# Editing a minibinder against a Streptomyces GIY-YIG nuclease family protein

The starting design is a 72-residue minibinder that lays two helices against a largely helical patch near its target's C-terminus. The target is a GIY-YIG nuclease family protein from Streptomyces, possibly a single domain of it. Every structure and binding outcome here is computed, and none is measured.

Target sequence: MTGPIDPRRQTTVYRLFDAQGRLLYIGTSADPQERWEQHGREKLWWSSVAQATVEWCDTRTDALAIEREAIQGENPLHNDKATEREAVFPYSGNRGPTPETTLRRAVTEHRKALDKLAIAVDRAARSGLTAAEISNSLGVGMDAVMDLAQRLVDGGGVSSLKPPLMEAS

Starting binder: SLWRRYKRLFLELFIALIIAFLQVRSNKELSEKEKEKRFEKLKKRLKSMKEQWKYLKEKYGKDDDEEVYPLQ

A model of the two together, with the target as the first chain:
């Protein structure tokens, strides 16, 4: 039973990753900062969260559809941990794609690949690789790297928000 | 060539910027407000580096045939 939430309200799909780039959790929220602060007070795994990404959807209905597809295809570690086997038999398949959801899924999959690349870069840097060594390993063009950097700085890929549990301040 | 050296240098600079961003994100000693200040500085630096790259490409990159294979 959901509360009185406007299904047309602009809503994020967010992804939470650990320091190694492993996907921990996918959720939705019109106010992800508030939701993350709540997670930080209530979830044991929150201490593992090192990065977050957000993706704004035009409506809550779209965000929920994208979240469902993302959870199924990306296998986040902690989704449904509190609900045990709830994801065992959700609806058996899609109710049929629309042009809009097909476009959003394609965009989400592309952005997921960029997010994983950013996390792989982070992991390599933490393992001691220099920017030069990482650059040699990527094999991508300048435009792709600039797009990755832009998405990171704009919060479209990896969010700047952190849980309240990260420090005592 | 000189153009390839510029491309390699700037690629490293953008990667270093990505790393710096990620390090700020994971820094537990910074408040959210301090992180926002650092992110704004990184955003400005990214914009400046993108403008510098466009200038160099227009000036020296007569032919910037890039590999369109996004395989890392």
């Amino acid at each position: 039973m959901t509360g009185p939430i406007d299904p047309r309200r602009q809503t994020t799909v967010y992804r939470l990753f650990d320091a190694q780039g492993r996907l921990l959790y996918i959720g939705t929220s019109a106010d992800p900062q508030e939701r993350w602060e709540q997670h930080g007070r209530e979830k044991l795994w929150w201490s593992s969260v090192a990065q977050a990404t957000v993706e704004w959807c035009d409506t809550r209905t779209d965000a929920l559809a994208i979240e469902r597809e993302a959870i199924q295809g990306e296998n986040p570690l902690h989704n449904d941990k509190a609900t045990e086997r709830e994801a065992v038999f959700p609806y058996s398949g899609n109710r049929g794609p629309t042009p809009e959801t097909t476009l959003r899924r394609a965009v989400t999959e592309h952005r997921k690949a960029l997010d994983k690349l950013a996390i792989a870069v982070d992991r390599a840097a933490r393992s001691g690789l220099t920017a030069a060594e990482i650059s040699n390993s990527l094999g991508v063009g300048m435009d792709a790297v600039m797009d990755l950097a832009q998405r990171l700085v704009d919060g479209g890929g990896v969010s700047s928000l952190k849980p309240p549990l990260m420090e005592a301040s | 060539s000189l153009w390839r050296r510029y491309k390699r240098l700037f690629l490293e600079l953008f990667i270093a910027l990505i790393i710096a961003f990620l390090q700020v994100r994971s820094n537990k000693e910074l408040s959210e407000k301090e992180k926002e200040k650092r992110f704004e500085k990184l955003k400005k630096r990214l914009k400046s580096m993108k403008e510098q790259w466009k200038y160099l490409k227009e000036k020296y990159g007569k032919d910037d045939d890039e590999e369109v294979y996004p395989l890392q």

The binder's first helix sets L11, F14, I15, I18, I19, F21 and L22 against a mostly nonpolar surface that includes the target's A131, M142, V145 and L152. Its second helix adds K43, L46, K50 and W53 along the target's stretch from M142 to V153.

All edits are in the binder, and residues numbered above 100 belong to the target. Each candidate is compared with the parent sequence, the best design up to that point.

## I15→P and E32→D

What do I15→P, in the first helix, and E32→D, in the second, do together?

They are predicted to be severely damaging, and no reliable pose emerges. In the parent sequence, I15 rests against the target's A131, I134, S135 and V145, while E32 has no lasting contact. Proline lacks the backbone hydrogen a helix needs, making it the likelier cause.

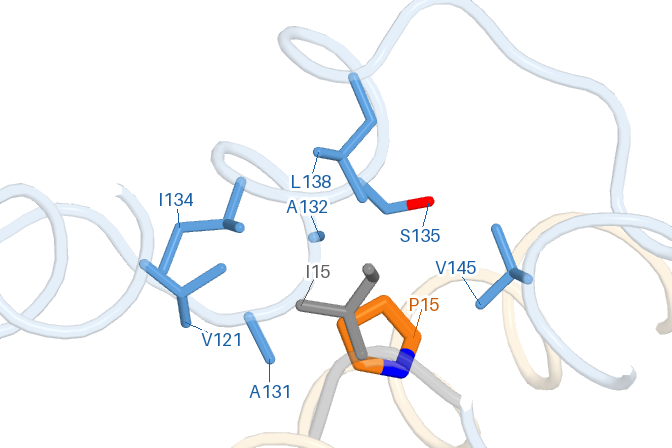
I15→P beside the target's A131, I134, S135 and V145, with the old side chain gray, the new one orange and target residues blue. Only one of the repeated predictions is pictured each time, with dashes for its possible hydrogen bonds; a bond that most other predictions lack is treated as absent in the text.

## L22→Y and K50→Q

How does the binder respond to L22→Y with K50→Q?

This candidate is predicted to bind much more weakly. Y22 keeps leucine's contacts with D122 and L152 and adds A118. Q50 preserves the hydrogen bond to the target's Q150 but leaves M146. The pose shifts, and the binder's R25 loses its hydrogen bond to the V158 backbone. Tyrosine's bulk or glutamine's shorter reach could be responsible.

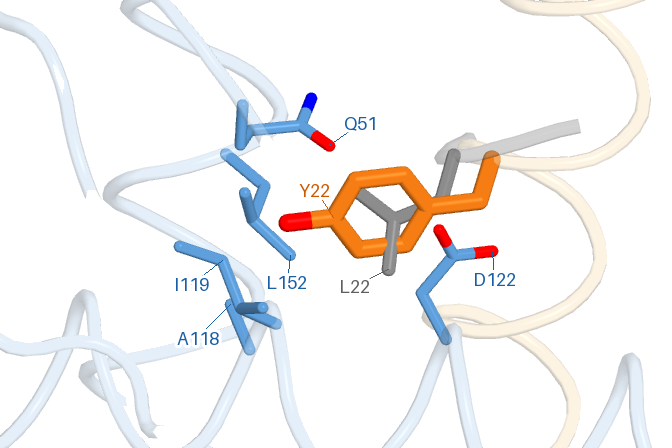
L22→Y with the target's A118, D122 and L152.

## R25→K and K28→E

What about R25→K, late in the first helix, with K28→E in the following loop?

The pair is predicted to be tolerated, with no clear gain. R25 hydrogen-bonds to the V158 backbone and touches S159 and S160, whereas K25 simply leans on V158. That bond therefore seems dispensable. Position 28 makes no sustained contact with either charge.

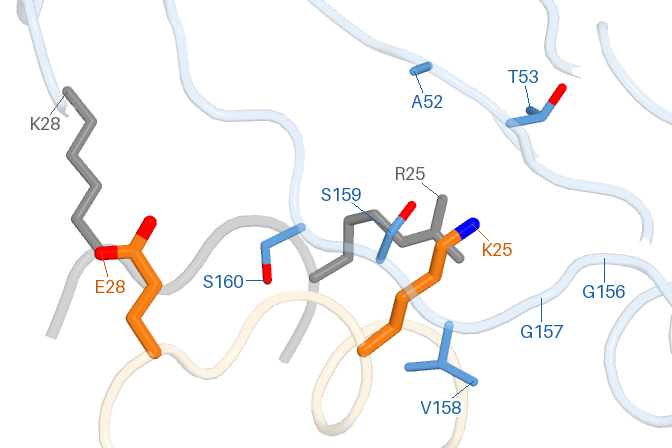
R25→K and K28→E, shown with the target's V158, S159 and S160.

## K50→I and P70→F

How do the hydrophobic edits K50→I and P70→F fare?

Weaker binding is predicted. I50 touches M146, A149 and Q150, but cannot make lysine's hydrogen bond to Q150. The pose shifts, and the binder's F21 leaves V153. Position 70, in the tail, has no steady contact either way, so suspicion falls on I50, without proof.

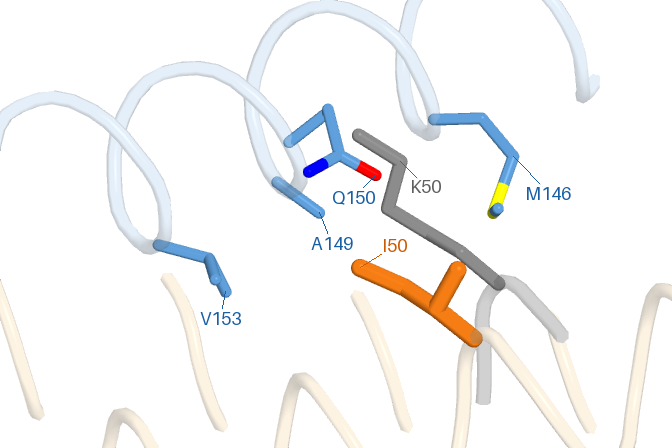
K50→I near the target's M146, A149 and Q150.

## I15→P and E29→M

What happens when I15→P is paired with the loop edit E29→M?

The combination is predicted to be highly damaging, with no dependable pose. E29 has no stable target contact to lose. Both proline candidates share this outcome, which suggests that the target's A131–S135 stretch needs an intact helix and a nonpolar side chain opposite it.

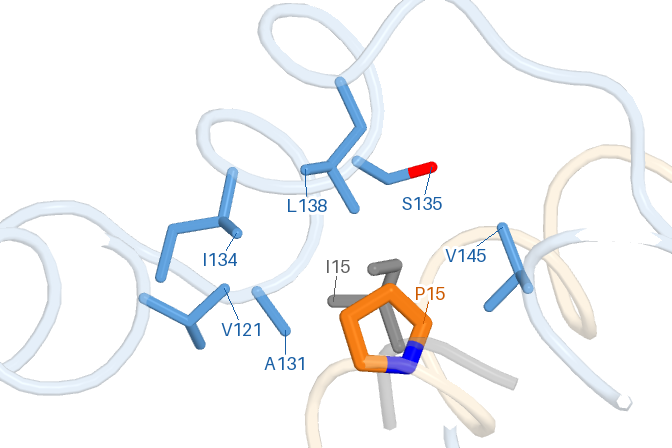
I15→P among the target's A131, I134, S135 and V145.

## F21→A and S26→R

What follows from F21→A and S26→R, both in the first helix?

This candidate is predicted to bind more tightly and becomes the parent sequence. S26 hydrogen-bonds to the target's R126. Its replacement, R26, lies against that arginine despite their like charges and forms a salt bridge with D122. A21 only grazes L152, where phenylalanine covered L152 and V153. The salt bridge may help, as may removing the ring, but their effects are not separated.

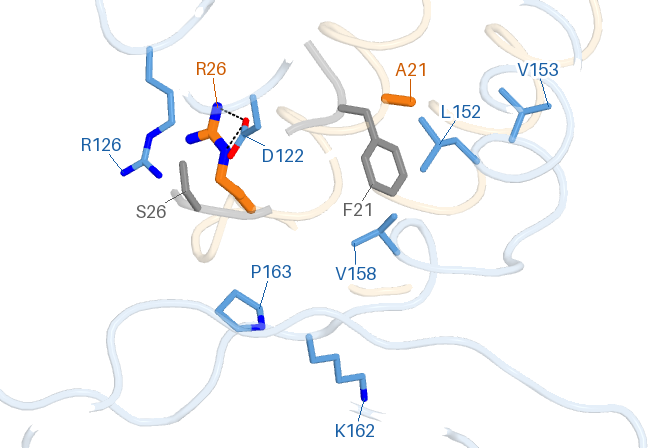
S26→R and F21→A with the target's D122, R126, L152 and V153.

## E12→I and F39→A

What comes of E12→I in the first helix and F39→A in the second?

The edits are predicted to be very damaging, and the candidate cannot be placed with confidence. In the parent sequence, E12 touches A132, and F39 only brushes L152 and V153. These modest contacts do not explain the loss. F39 may support the binder's own fold, especially with the F21 ring gone.

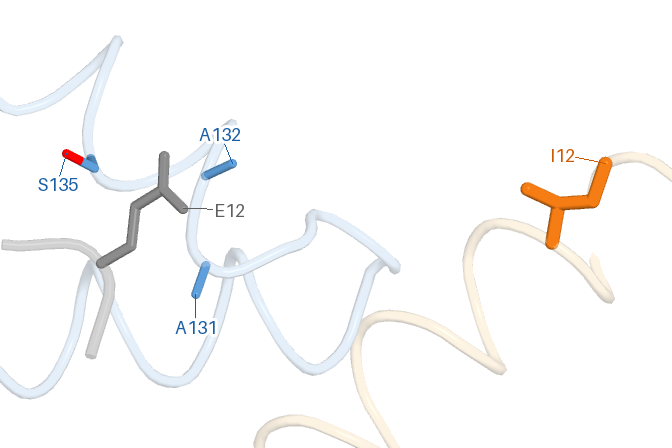
E12→I, overlaid on the parent sequence's pose, by the target's A131, A132 and S135.

## L11→K and L22→H

How does the first helix take the polar edits L11→K and L22→H?

Both together are predicted to be tolerated, and the parent sequence stays. K11 loses S135, but its long chain still lies along M142 and V145 while its tip hydrogen-bonds to the backbone of L138 and V140. H22 retains D122 and L152 and bonds to the A118 backbone. These bonds plausibly offset the cost of placing polar groups here.

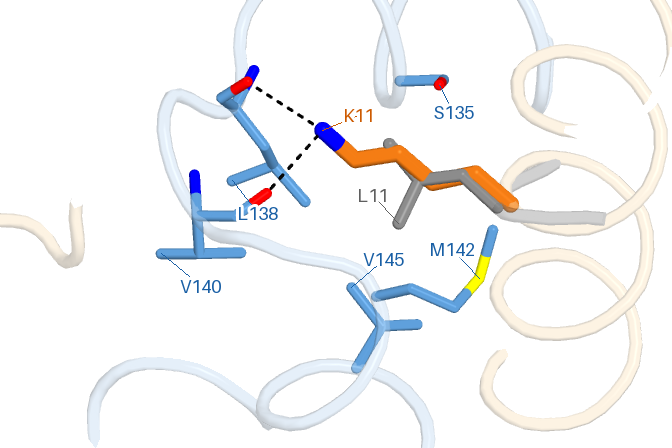
L11→K with the target's L138, V140, M142 and V145.

## F14→D and L22→Y

What is the effect of F14→D together with L22→Y?

Much weaker binding is predicted, and no trustworthy pose is found. F14 normally covers the target's M142, V145 and M146, a greasy surface that offers aspartate's charge no partner. Y22 also appears in an earlier candidate with a large predicted loss, so either edit may contribute.

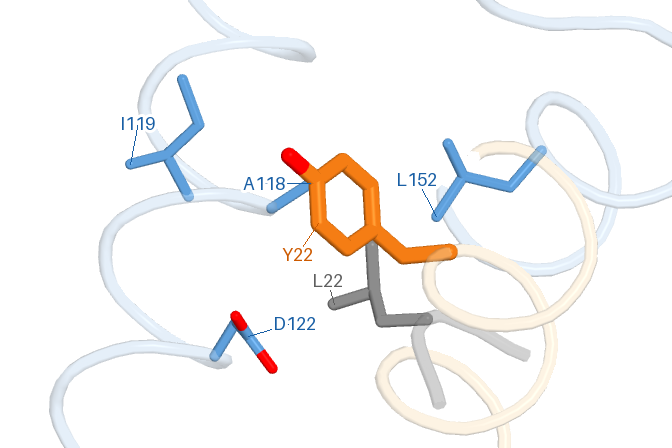
L22→Y beside the target's A118, I119, D122 and L152.

## F10→L and L42→Q

What if each helix takes an edit, F10→L and L42→Q?

This pairing is predicted to be severely damaging, leaving the pose uncertain. F10 only skims M142, and L42 hardly reaches V153, so lost target contacts are a poor explanation. A smaller or more polar side chain might instead loosen the packing between the binder's helices.

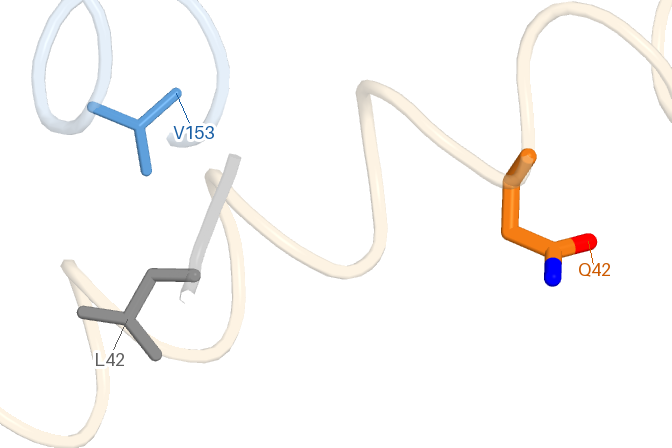
L42→Q, superimposed on the parent sequence's pose, near the target's V153.

## R25→T and R26→E

How does replacing neighboring arginines, through R25→T and R26→E, turn out?

It is predicted to be tolerated, though the pose shifts and nothing is carried forward. T25 gives up arginine's hydrogen bond, which in this parent sequence goes to the L152 backbone. E26 forms a salt bridge with R126 and sits near the like-charged D122, mirroring R26. The target's adjacent opposite charges apparently offer a partner to either sign.

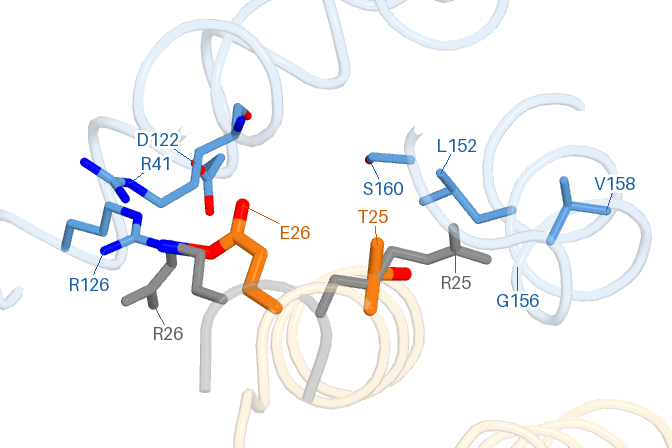
R25→T and R26→E with the target's D122, R126 and L152.

## A16→L and L46→M

What do A16→L and L46→M bring?

They are predicted to be tolerated, without improving on the parent sequence. L16 settles against A131, which alanine scarcely reaches, but the binder's I19 loses that contact. M46 keeps A149 and Q150 and extends to M146 and V153. Wider contact need not mean tighter predicted binding.

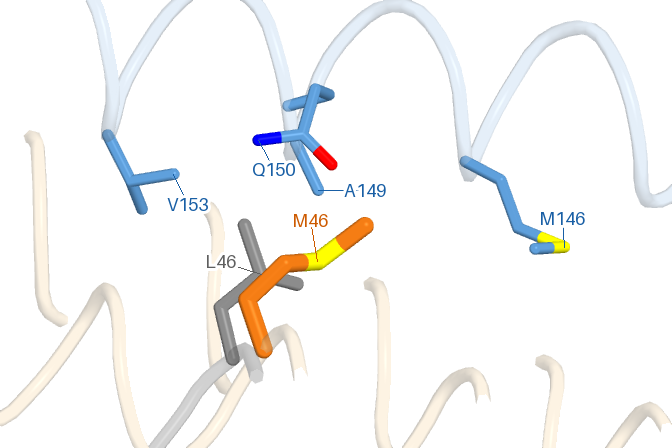
L46→M along the target's M146, A149, Q150 and V153.

## L11→K and I18→K

What results from placing lysines in the first helix with L11→K and I18→K?

The candidate is predicted to bind far more weakly. It adopts a different pose, in which neither lysine holds a steady target contact. Since K11 is tolerated alongside H22, K18 is the stronger suspect. I18 nestles against L148, A149 and L152, where burying a charge should be costly.

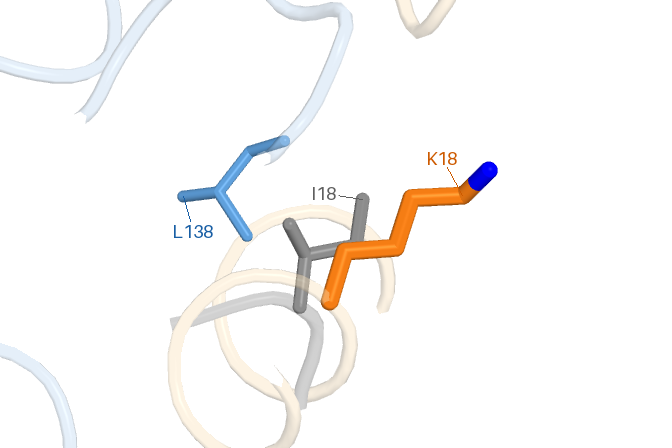
I18→K with the target's L138, showing the earlier binder laid onto the candidate's pose.

## L11→F and E12→I

How do the adjacent edits L11→F and E12→I perform?

They are predicted to be advantageous, and this candidate becomes the parent sequence. F11 keeps S135, M142 and V145 and spreads onto L138 and V140. I12 adds A131 to the existing A132 contact, and the binder's I18 gains V145. Fuller nonpolar coverage is a plausible reason, though neither edit is tested alone. The result also points to F39→A in the earlier loss involving I12.

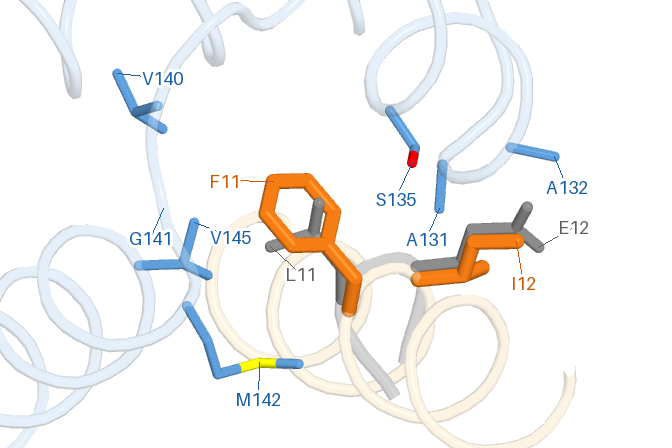
L11→F and E12→I with the target's A131, A132, V140, M142 and V145.

## I15→V and L17→F

What does the first helix make of I15→V with L17→F?

The edits are predicted to be tolerated and are not kept. The shorter V15 holds A131 and I134 but loses S135 and L138. F17 presses on A149 and V153, which leucine merely grazes. A loss and a gain may cancel, or both may matter little.

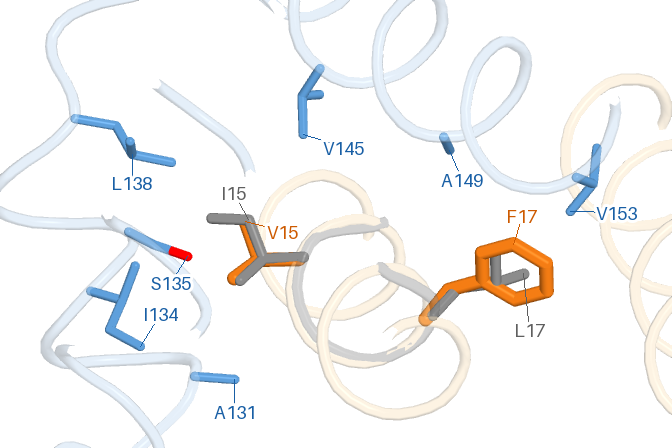
I15→V and L17→F with the target's A131, I134, A149 and V153.

## L17→F and E36→K

How does L17→F fare beside E36→K in the second helix?

Again the pair is predicted to be tolerated, and the parent sequence stands. F17 reaches A149 and V153 as before, while position 36 has no persistent contact with either charge. With I15 retained and still no gain, the ring at 17 seems to add little.

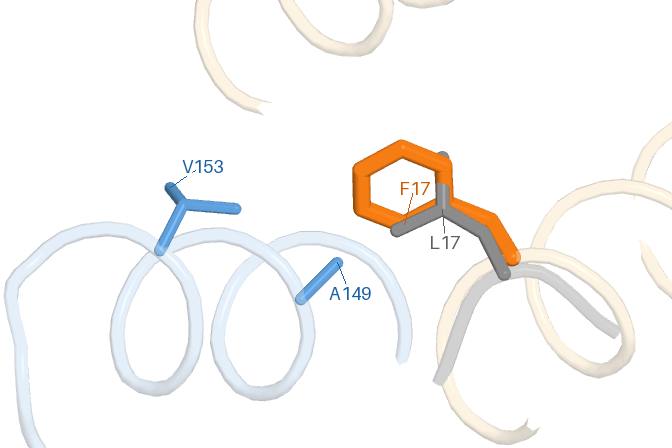
L17→F against the target's A149 and V153.

## The overall best design

The best design carries L11→F, E12→I, F21→A and S26→R. It is predicted to bind more tightly than the starting design, and its interface is modelled with confidence.

Final binder: SLWRRYKRLFFILFIALIIAALQVRRNKELSEKEKEKRFEKLKKRLKSMKEQWKYLKEKYGKDDDEEVYPLQ

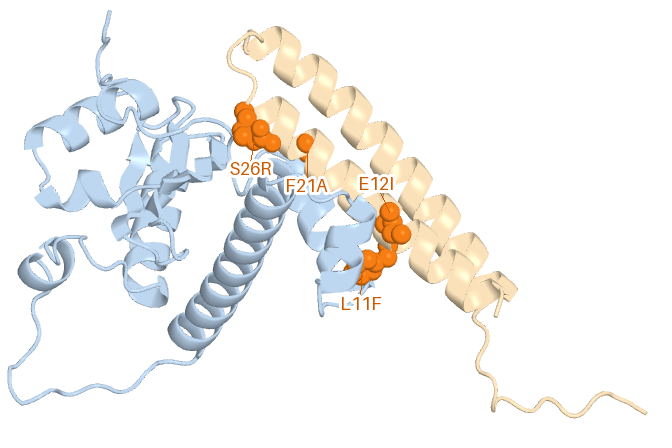
The whole final complex, with the target pale blue, the binder pale orange and side chains that differ from the start as orange spheres.

## What this target wants from a binder

The predictions favor an unbroken first helix with a hydrophobic face. The binder's F11 and F14 cover the target's M142 and V145, I12 and I15 meet the region around A131, I18 fits against L148 and L152, and I19 reaches A125. On the second helix, L46, K50 and W53 line the stretch from M142 to Q150, with lysine supplying both packing and a hydrogen bond.

The edges appear more flexible. Position 26 can take either charge beside D122 and R126, position 25 need not be arginine, and alanine suffices at 21. Lysine at 11 and histidine at 22 are tolerated together, each finding a backbone partner.

Because edits come in pairs, the cautions are inferences. The predictions argue against proline at 15, charge at 14 or 18, tyrosine at 22, and replacing K50 with glutamine or isoleucine. They also favor keeping F10, F39 and L42, which touch the target only lightly but may hold the binder in shape.